# A minibinder against a bacterial isochorismatase family protein

The binder covers a target surface made of an exposed strand edge, the loops and short helices beside it, and the target's C-terminal tail. The target is a bacterial isochorismatase family protein, possibly just one domain of it, and the binder has 72 residues.

Target sequence: MTYTQEELTAVEAGHVLIAGAQTDFCVRSTLHGALVRGYDVTLVSDAHTTEDLTKWGAPLPEQVIAHANLYWDNQTAPGRTAAAVATEDIAFT

Starting binder: DVVEDILKRLLEQLNDGEEEEEEESDSEEEAKKVLRKILKLLKKVPESVKEVFFFFFYDDGNLQYVNVIVVL

Co-folded model of the target and the binder:
């Protein structure tokens, strides 16, 4: 569930960093919601996780995390940046 | 500042449960790692950051969902 989308819509073409849980639910939904709304979106690659849902057919948690990082680092949109960046490598300017 | 204080309190609560207990569930350990990374990120954030959004959902006494959005 992603409650931040309405507030992000009010912000003009900015950059957002996203972290949290769970990787394949609220985090993933927020990534796409922000990107569609015109933000550059960075997933903090070491600051999201998910619970072990393998008994319901999900991959191992570490696989879900790694896949989301790969997926987002290769996500593209015209005129926007989507990247997965580790906490220590995030730079502010 | 208020968000950072809230995160520190949550981490302290999780650490009290972690301290010299038997093995915690994998999900609790991962939540603590994520919270620590979020705190480290917040310490790097300059005062020029427009907003930080923070959402929690607890289920059965455990943190289930966290969304942290740093708007630059």
């Amino acid at each position: 569930m992603t409650y931040t989308q309405e507030e992000l819509t009010a912000v003009e073409a900015g950059h957002v960093l996203i972290a949290g849980a769970q990787t394949d639910f609220c985090v993933r939904s927020t990534l796409h919601g922000a990107l569609v709304r015109g933000y550059d979106v960075t997933l903090v690659s070491d600051a999201h996780t998910t619970e072990d849902l393998t008994k319901w057919g999900a991959p191992l948690p570490e696989q879900v995390i790694a896949h989301a990082n790969l997926y987002w680092d290769n996500q593209t949109a015209p005129g926007r940046t989507a990247a997965a960046v580790a906490t220590e490598d995030i730079a502010f300017t | 500042d208020v968000v950072e204080d809230i995160l520190k309190r949550l981490l302290e609560q999780l650490n009290d449960g972690e301290e010299e207990e038997e093995e915690e569930s994998d999900s609790e350990e991962e939540a603590k790692k994520v919270l620590r990374k979020i705190l480290k990120l917040l310490k790097k954030v300059p005062e020029s950051v427009k907003e930080v959004f923070f959402f929690f959902f607890y289920d059965d006494g455990n943190l289930q969902y966290v969304n942290v959005i740093v708007v630059l």

At the start, the binder's second strand pairs with target H15 to A21 through backbone hydrogen bonds. Its second helix runs from target E51, past D46, to F92. Each round changes the parent sequence, meaning the best design so far. All structures and outcomes here are a model's predictions, not laboratory measurements.

## 1. K44V+Q64S+V68M

The K44V+Q64S+V68M variant, modelled with the target, is seemingly a weaker binder. In the parent, helix residue K44 hydrogen-bonds to the backbone of target T87, E88 and I90, strand residue V68 pairs with target A19, and Q64 only grazes the surface. The variant has no reliable placement. Valine cannot make lysine's side-chain bonds, a plausible but unisolated cause. The parent stays.

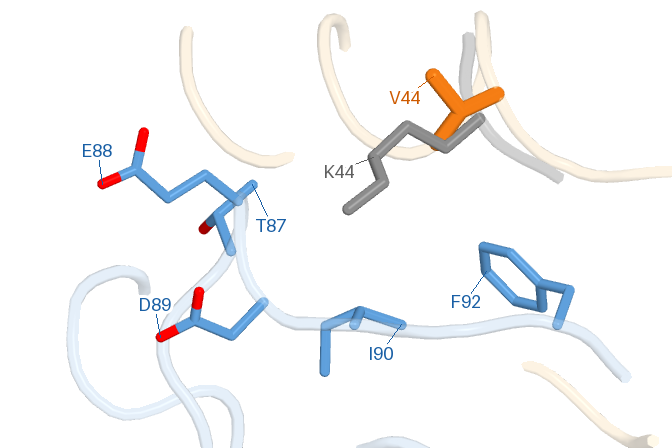
K44V near target T87, E88, I90 and F92, with the old side chain gray, the new one orange and target residues blue. The close-ups each come from a single predicted structure, whose polar contacts are dashed; the description keeps to bonds found in a majority of the models.

## 2. K44R+N67I

Our model estimates that K44R+N67I boosts binding. R44 keeps the hydrogen bonds to the backbone of target T87 and I90 and still rests on F92. N67 had hydrogen-bonded to target T30, whereas I67, a residue well suited to strands, pairs with target A19. The pose shifts and the strand slips by one residue, so binder positions 65, 67, 69 and 71 now face target A21, A19, L17 and H15. Both changes are carried forward and share the credit.

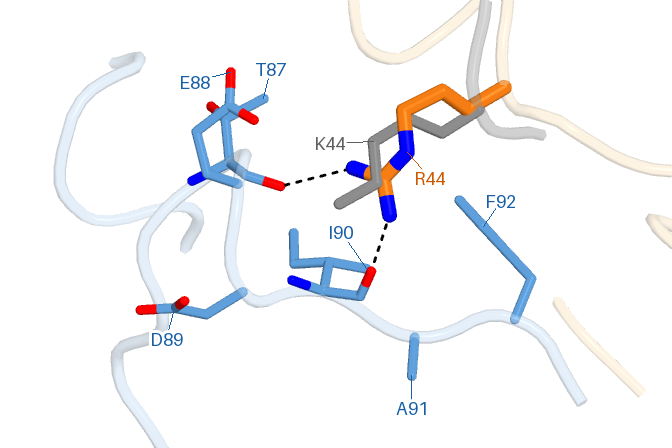
K44R beside target T87, I90 and F92.

## 3. L41V+Y65F

L41V+Y65F is predicted to be about neutral for binding. In the helix, L41 reaches target T87, I90 and F92, but the shorter valine reaches only T87. In the strand, F65 keeps tyrosine's contacts with target G20 and A21. Neither change is adopted.

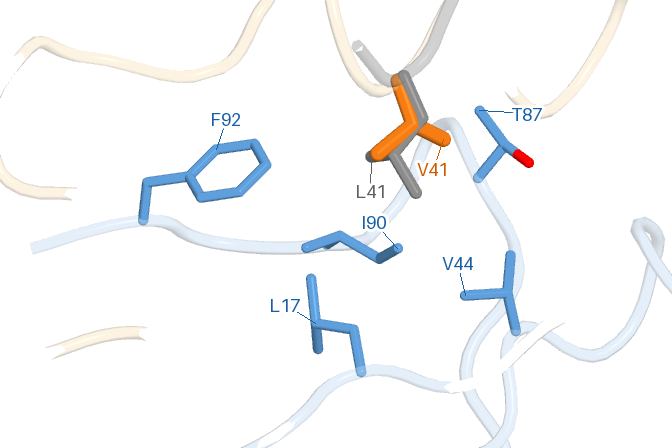
L41V among target L17, V44, T87, I90 and F92.

## 4. Y65F

Variant Y65F is predicted to be affinity-enhancing and becomes the parent. The ring still lies on target G20 and A21, and binder V34 gains contact with G20. Removing the hydroxyl may suit this small nonpolar patch. By comparison, L41V probably cancelled this benefit in round 3.

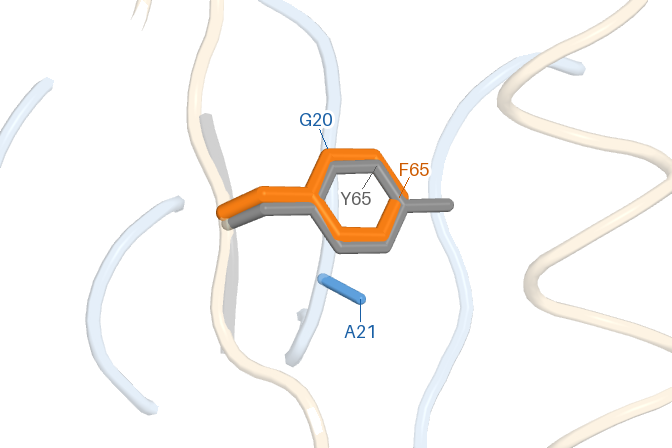
Y65F against target G20 and A21.

## 5. P46F+F55Y

Modelled in the complex, P46F+F55Y appears to bind more weakly. Loop residue P46 rests on target F92, while F46 finds no stable partner. Binder S48 and V49 move onto F92, and L41 loses target I90 and F92. Position 55, in the first strand, makes no lasting contact with either side chain. Proline may hold the loop in a useful shape, though it is not tested alone. The parent is retained.

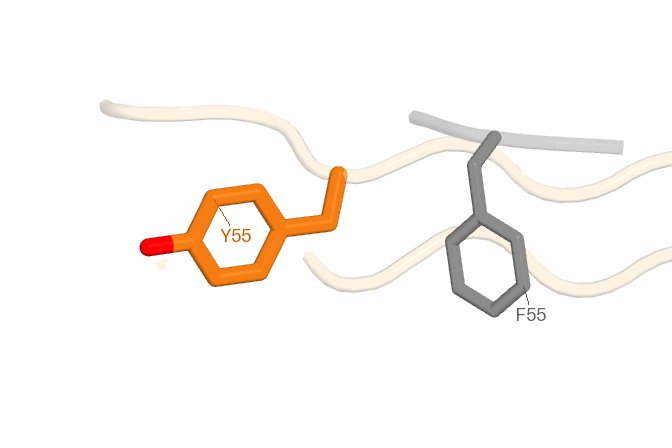
F55Y, with the old binder laid onto the new pose and no target residue near enough to draw.

## 6. I69T

Our model estimates that I69T greatly diminishes binding, so it is dropped. Threonine keeps both the backbone pairing and the packing with target L17, but binder I67 loses its packing on target A19 and V70 loses target V16. The local contacts hardly explain so large a fall. A smaller, polar side chain may be costly in the middle of a hydrophobic interface.

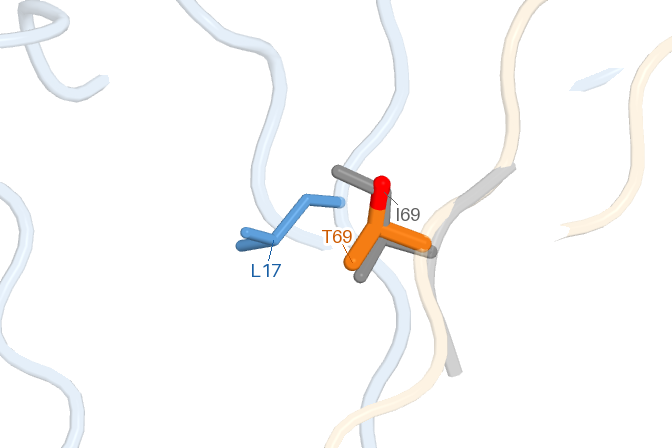
I69T next to target L17.

## 7. K40R

K40R is computed to be neutral for binding. Neither side chain at this helix position holds a contact with the target, and the charge is conserved. The parent keeps K40.

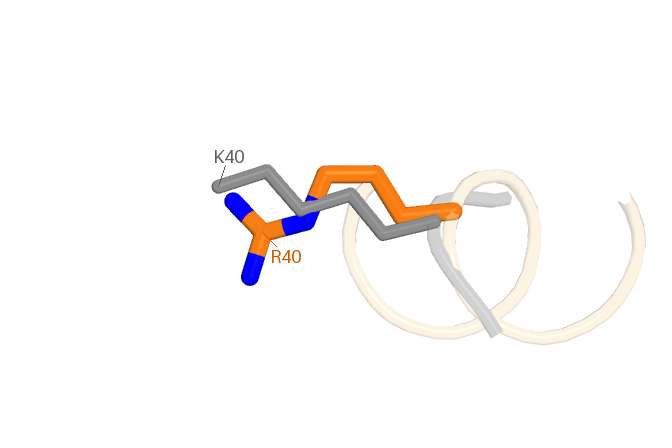
K40R, with no target residue close enough to show.

## 8. S27Y

Variant S27Y comes out of the model as affinity-enhancing. Serine, near the start of the second helix, touches only target E51. Tyrosine spans target A21, Q22, T49, T50 and E51, and its broad ring probably fills space between these two loops. Despite some lost contacts with target C26, the change is carried forward.

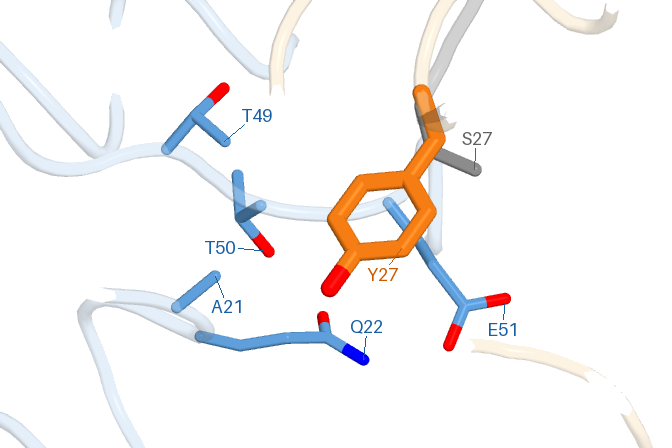
S27Y with target A21, Q22, T49, T50 and E51.

## 9. V71L

The modelled V71L variant is seemingly no different as a binder. At the end of the strand, leucine keeps valine's pairing with target H15 and its packing on L17 and F92, and adds packing on H15. That brings no clear gain, and the parent stands.

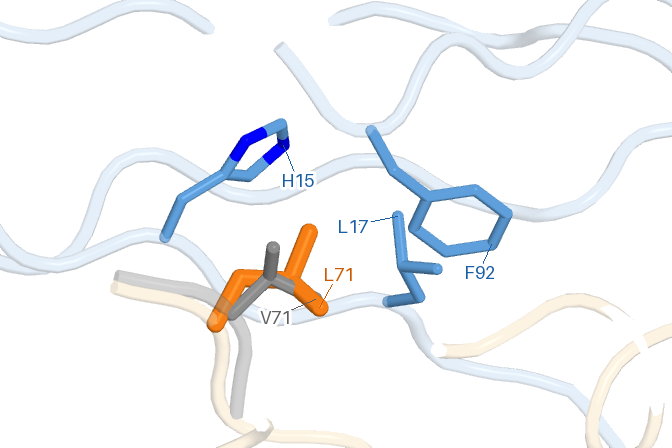
V71L beside target H15, L17 and F92.

## 10. L41I+P46I+V66F

Our model estimates that L41I+P46I+V66F sharply diminishes binding. I41 trades target F92 for V44, and I46 also leaves F92, which binder S48 and V49 touch instead. On the strand, F66 adds target C26 to valine's contact with T30. As in round 5, replacing P46 accompanies a rearrangement around F92, but no single change can be blamed. All are discarded.

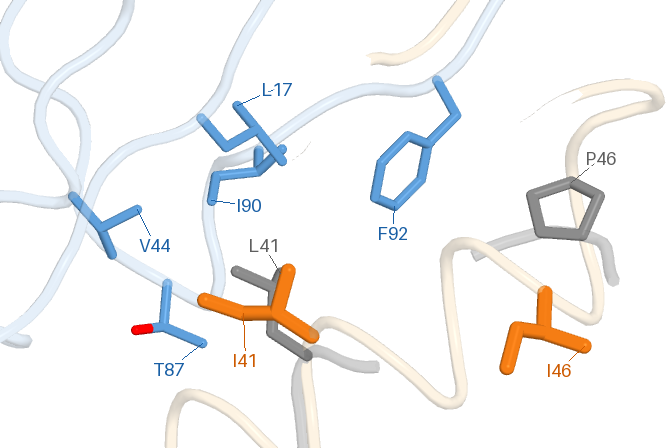
L41I and P46I near target L17, V44, T87, I90 and F92.

## 11. F65E

F65E is predicted to be unfavorable for binding and is not kept. Glutamate leaves target G20 and A21 and hydrogen-bonds to the backbone of Q22 and C26. The pose shifts, with binder V66 taking over the pairing with A21. The new polar bonds apparently do not repay the loss of the ring.

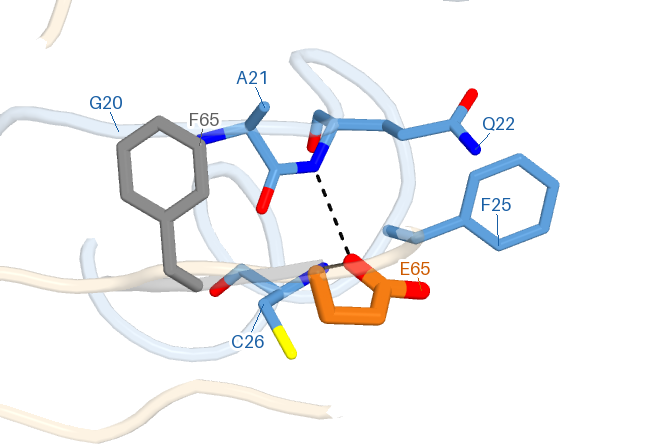
F65E with target G20, A21, Q22 and C26.

## 12. Y27F+V34T+V71R

Variant Y27F+V34T+V71R is modelled as affinity-lowering. F27 keeps tyrosine's contacts. T34, in mid-helix, holds target G20 and A47 but loses H48 and T49. R71 keeps the strand contacts and adds a hydrogen bond to the backbone of target A91. Polar groups at two formerly hydrophobic positions may be the cost, though neither is isolated. The parent is unchanged.

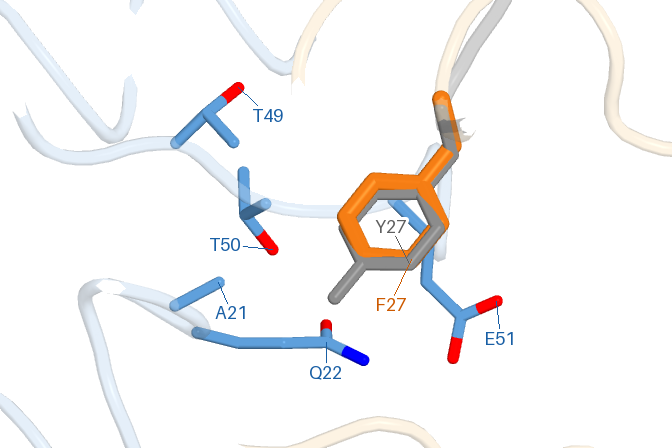
Y27F against target A21, Q22, T49, T50 and E51.

## 13. I67T+L72F

In the modelled complex, I67T+L72F looks like a much weaker binder. T67 gives up pairing and packing with target A19 and touches T30 instead. Terminal L72 had scarcely met the target, but F72 takes up H15, L17 and F92, while binder V66 pairs with target A21. This suggests that the strand slides back toward its starting register. Neither change is kept.

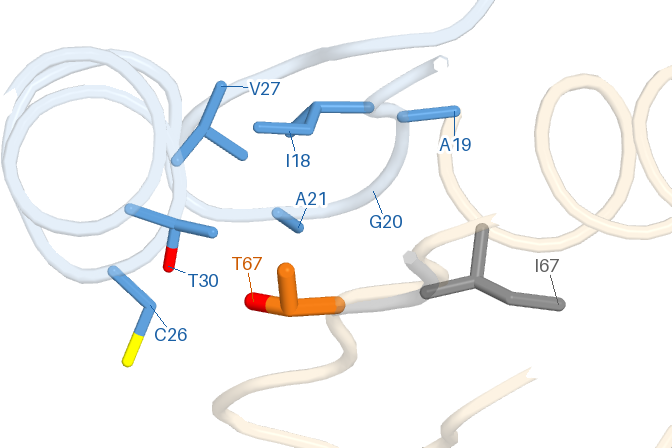
I67T near target A19, G20, A21 and T30.

## 14. Y27F+I69T+L72R

Our model estimates that Y27F+I69T+L72R diminishes binding. F27 and T69 keep their predecessors' contacts, and R72 settles on nothing. Binder I67 again loses its packing on target A19. Given round 6, I69T is the likeliest cause, although the contacts do not explain why the fall is smaller here. The parent stays.

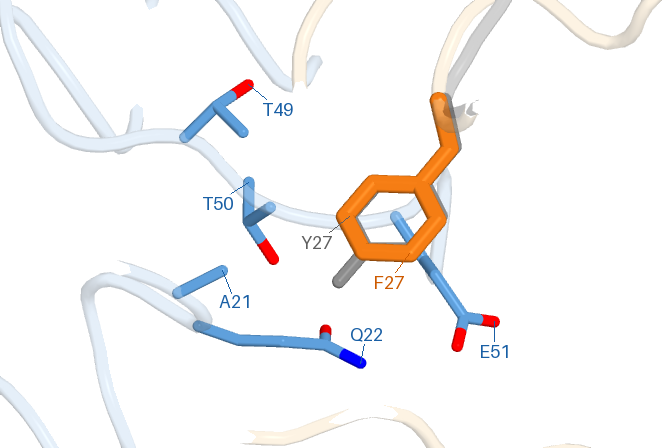
Y27F beside target A21, Q22 and T49 to E51.

## 15. Y27R+V66E+L72F

Y27R+V66E+L72F is expected to be unfavorable for binding. R27 forms a salt bridge with target E51 but abandons A21, Q22, T49 and T50. E66 adds a hydrogen bond to target T30 and packing on C26, and F72 has no persistent contact. Losing the broad coverage of Y27 may outweigh the new polar bonds. The variant is set aside.

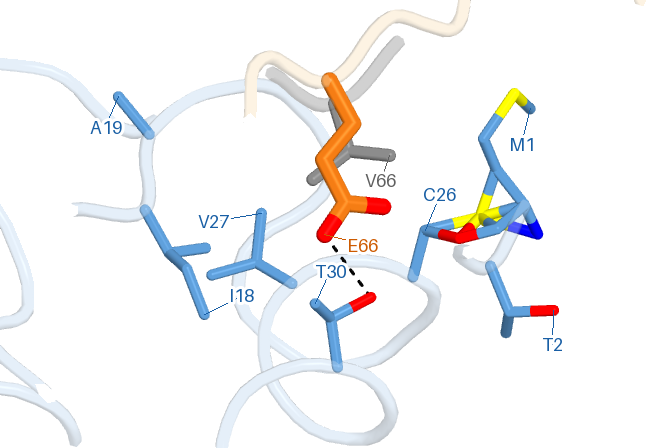
V66E near target C26, V27 and T30.

## 16. V2P+K37R+V71L

Variant V2P+K37R+V71L is predicted to be affinity-enhancing, and all three changes are carried forward. R37, in the second helix, keeps lysine's salt bridge with target D46 and adds a hydrogen bond to its backbone, while losing contact with A47. L71 again adds packing on target H15. Position 2, in the first helix, stays clear of the target. Since V71L alone makes little difference, K37R is a plausible source of the gain, but it is not isolated.

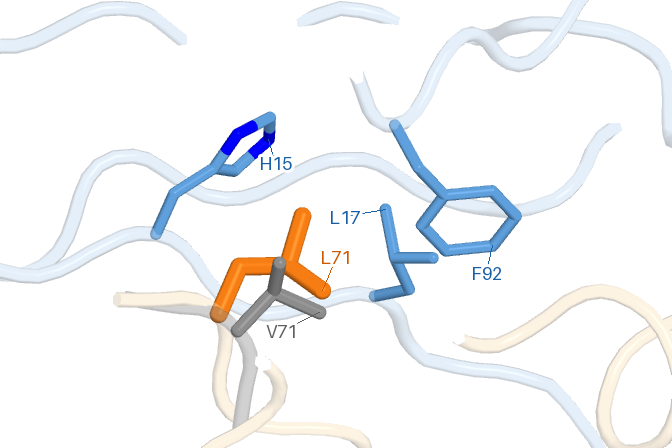
V71L with target H15, L17 and F92.

## 17. A31D+R37N

The A31D+R37N variant, modelled with the target, is seemingly a far weaker binder. N37 hydrogen-bonds to target D46 but cannot form the salt bridge. Helix position 31 only brushes target T49 before and after, yet binder Y27 loses target A21, Q22 and T49. Removing a positive charge and adding a negative one near target D46 and E51 may both hurt. The parent is retained.

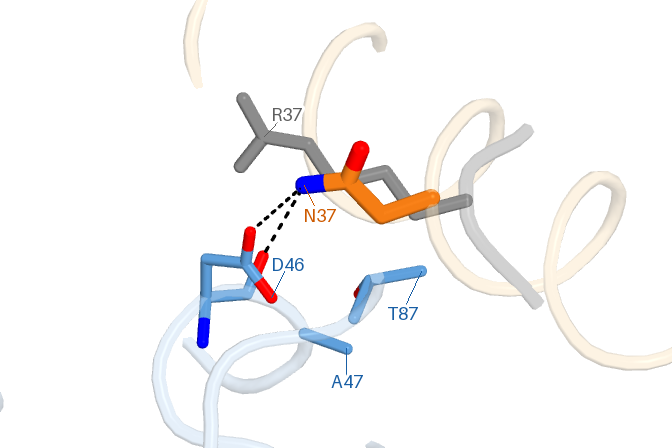
R37N near target D46, A47 and T87.

## The resulting design

The best design is the round 16 parent, carrying V2P+S27Y+K37R+K44R+Y65F+N67I+V71L. Its interface is confidently modelled, and it is predicted to bind far better than the start.

Final binder: DPVEDILKRLLEQLNDGEEEEEEESDYEEEAKKVLRRILKLLKRVPESVKEVFFFFFYDDGNLQFVIVIVLL

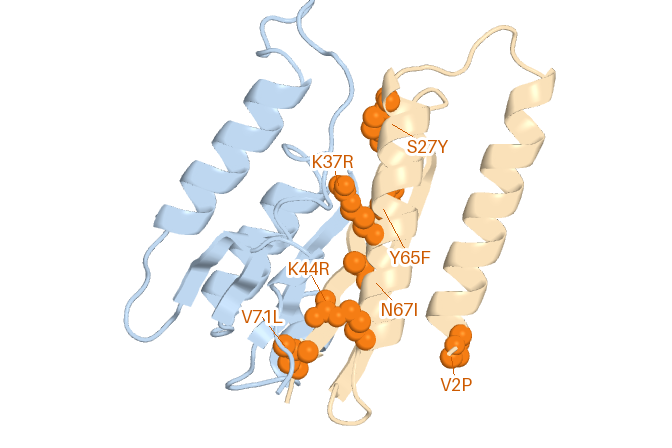
The whole final complex, with the target pale blue, the binder pale orange and side chains that differ from the start as orange spheres.

## What this target wants

The predictions favor a hydrophobic strand paired along the target's edge: binder F65 on target G20 and A21, I67 on A19, I69 on L17, and valine or leucine at 71 by H15 and F92. On the helix, they favor a broad aromatic at 27 between the target's loops and a nonpolar residue at 34. They also favor long basic side chains at 37, for target D46, and at 44, for the backbone of target T87 and I90. Binder L41 and P46 appear to suit target F92.

The predictions argue against polar replacements at binder positions 65 and 69, and probably 67, where the evidence comes from combined changes. With the same caveat, they disfavor shortening L41, replacing P46 or removing the charge at 37. Extra hydrogen bonds do not appear to compensate for lost hydrophobic packing.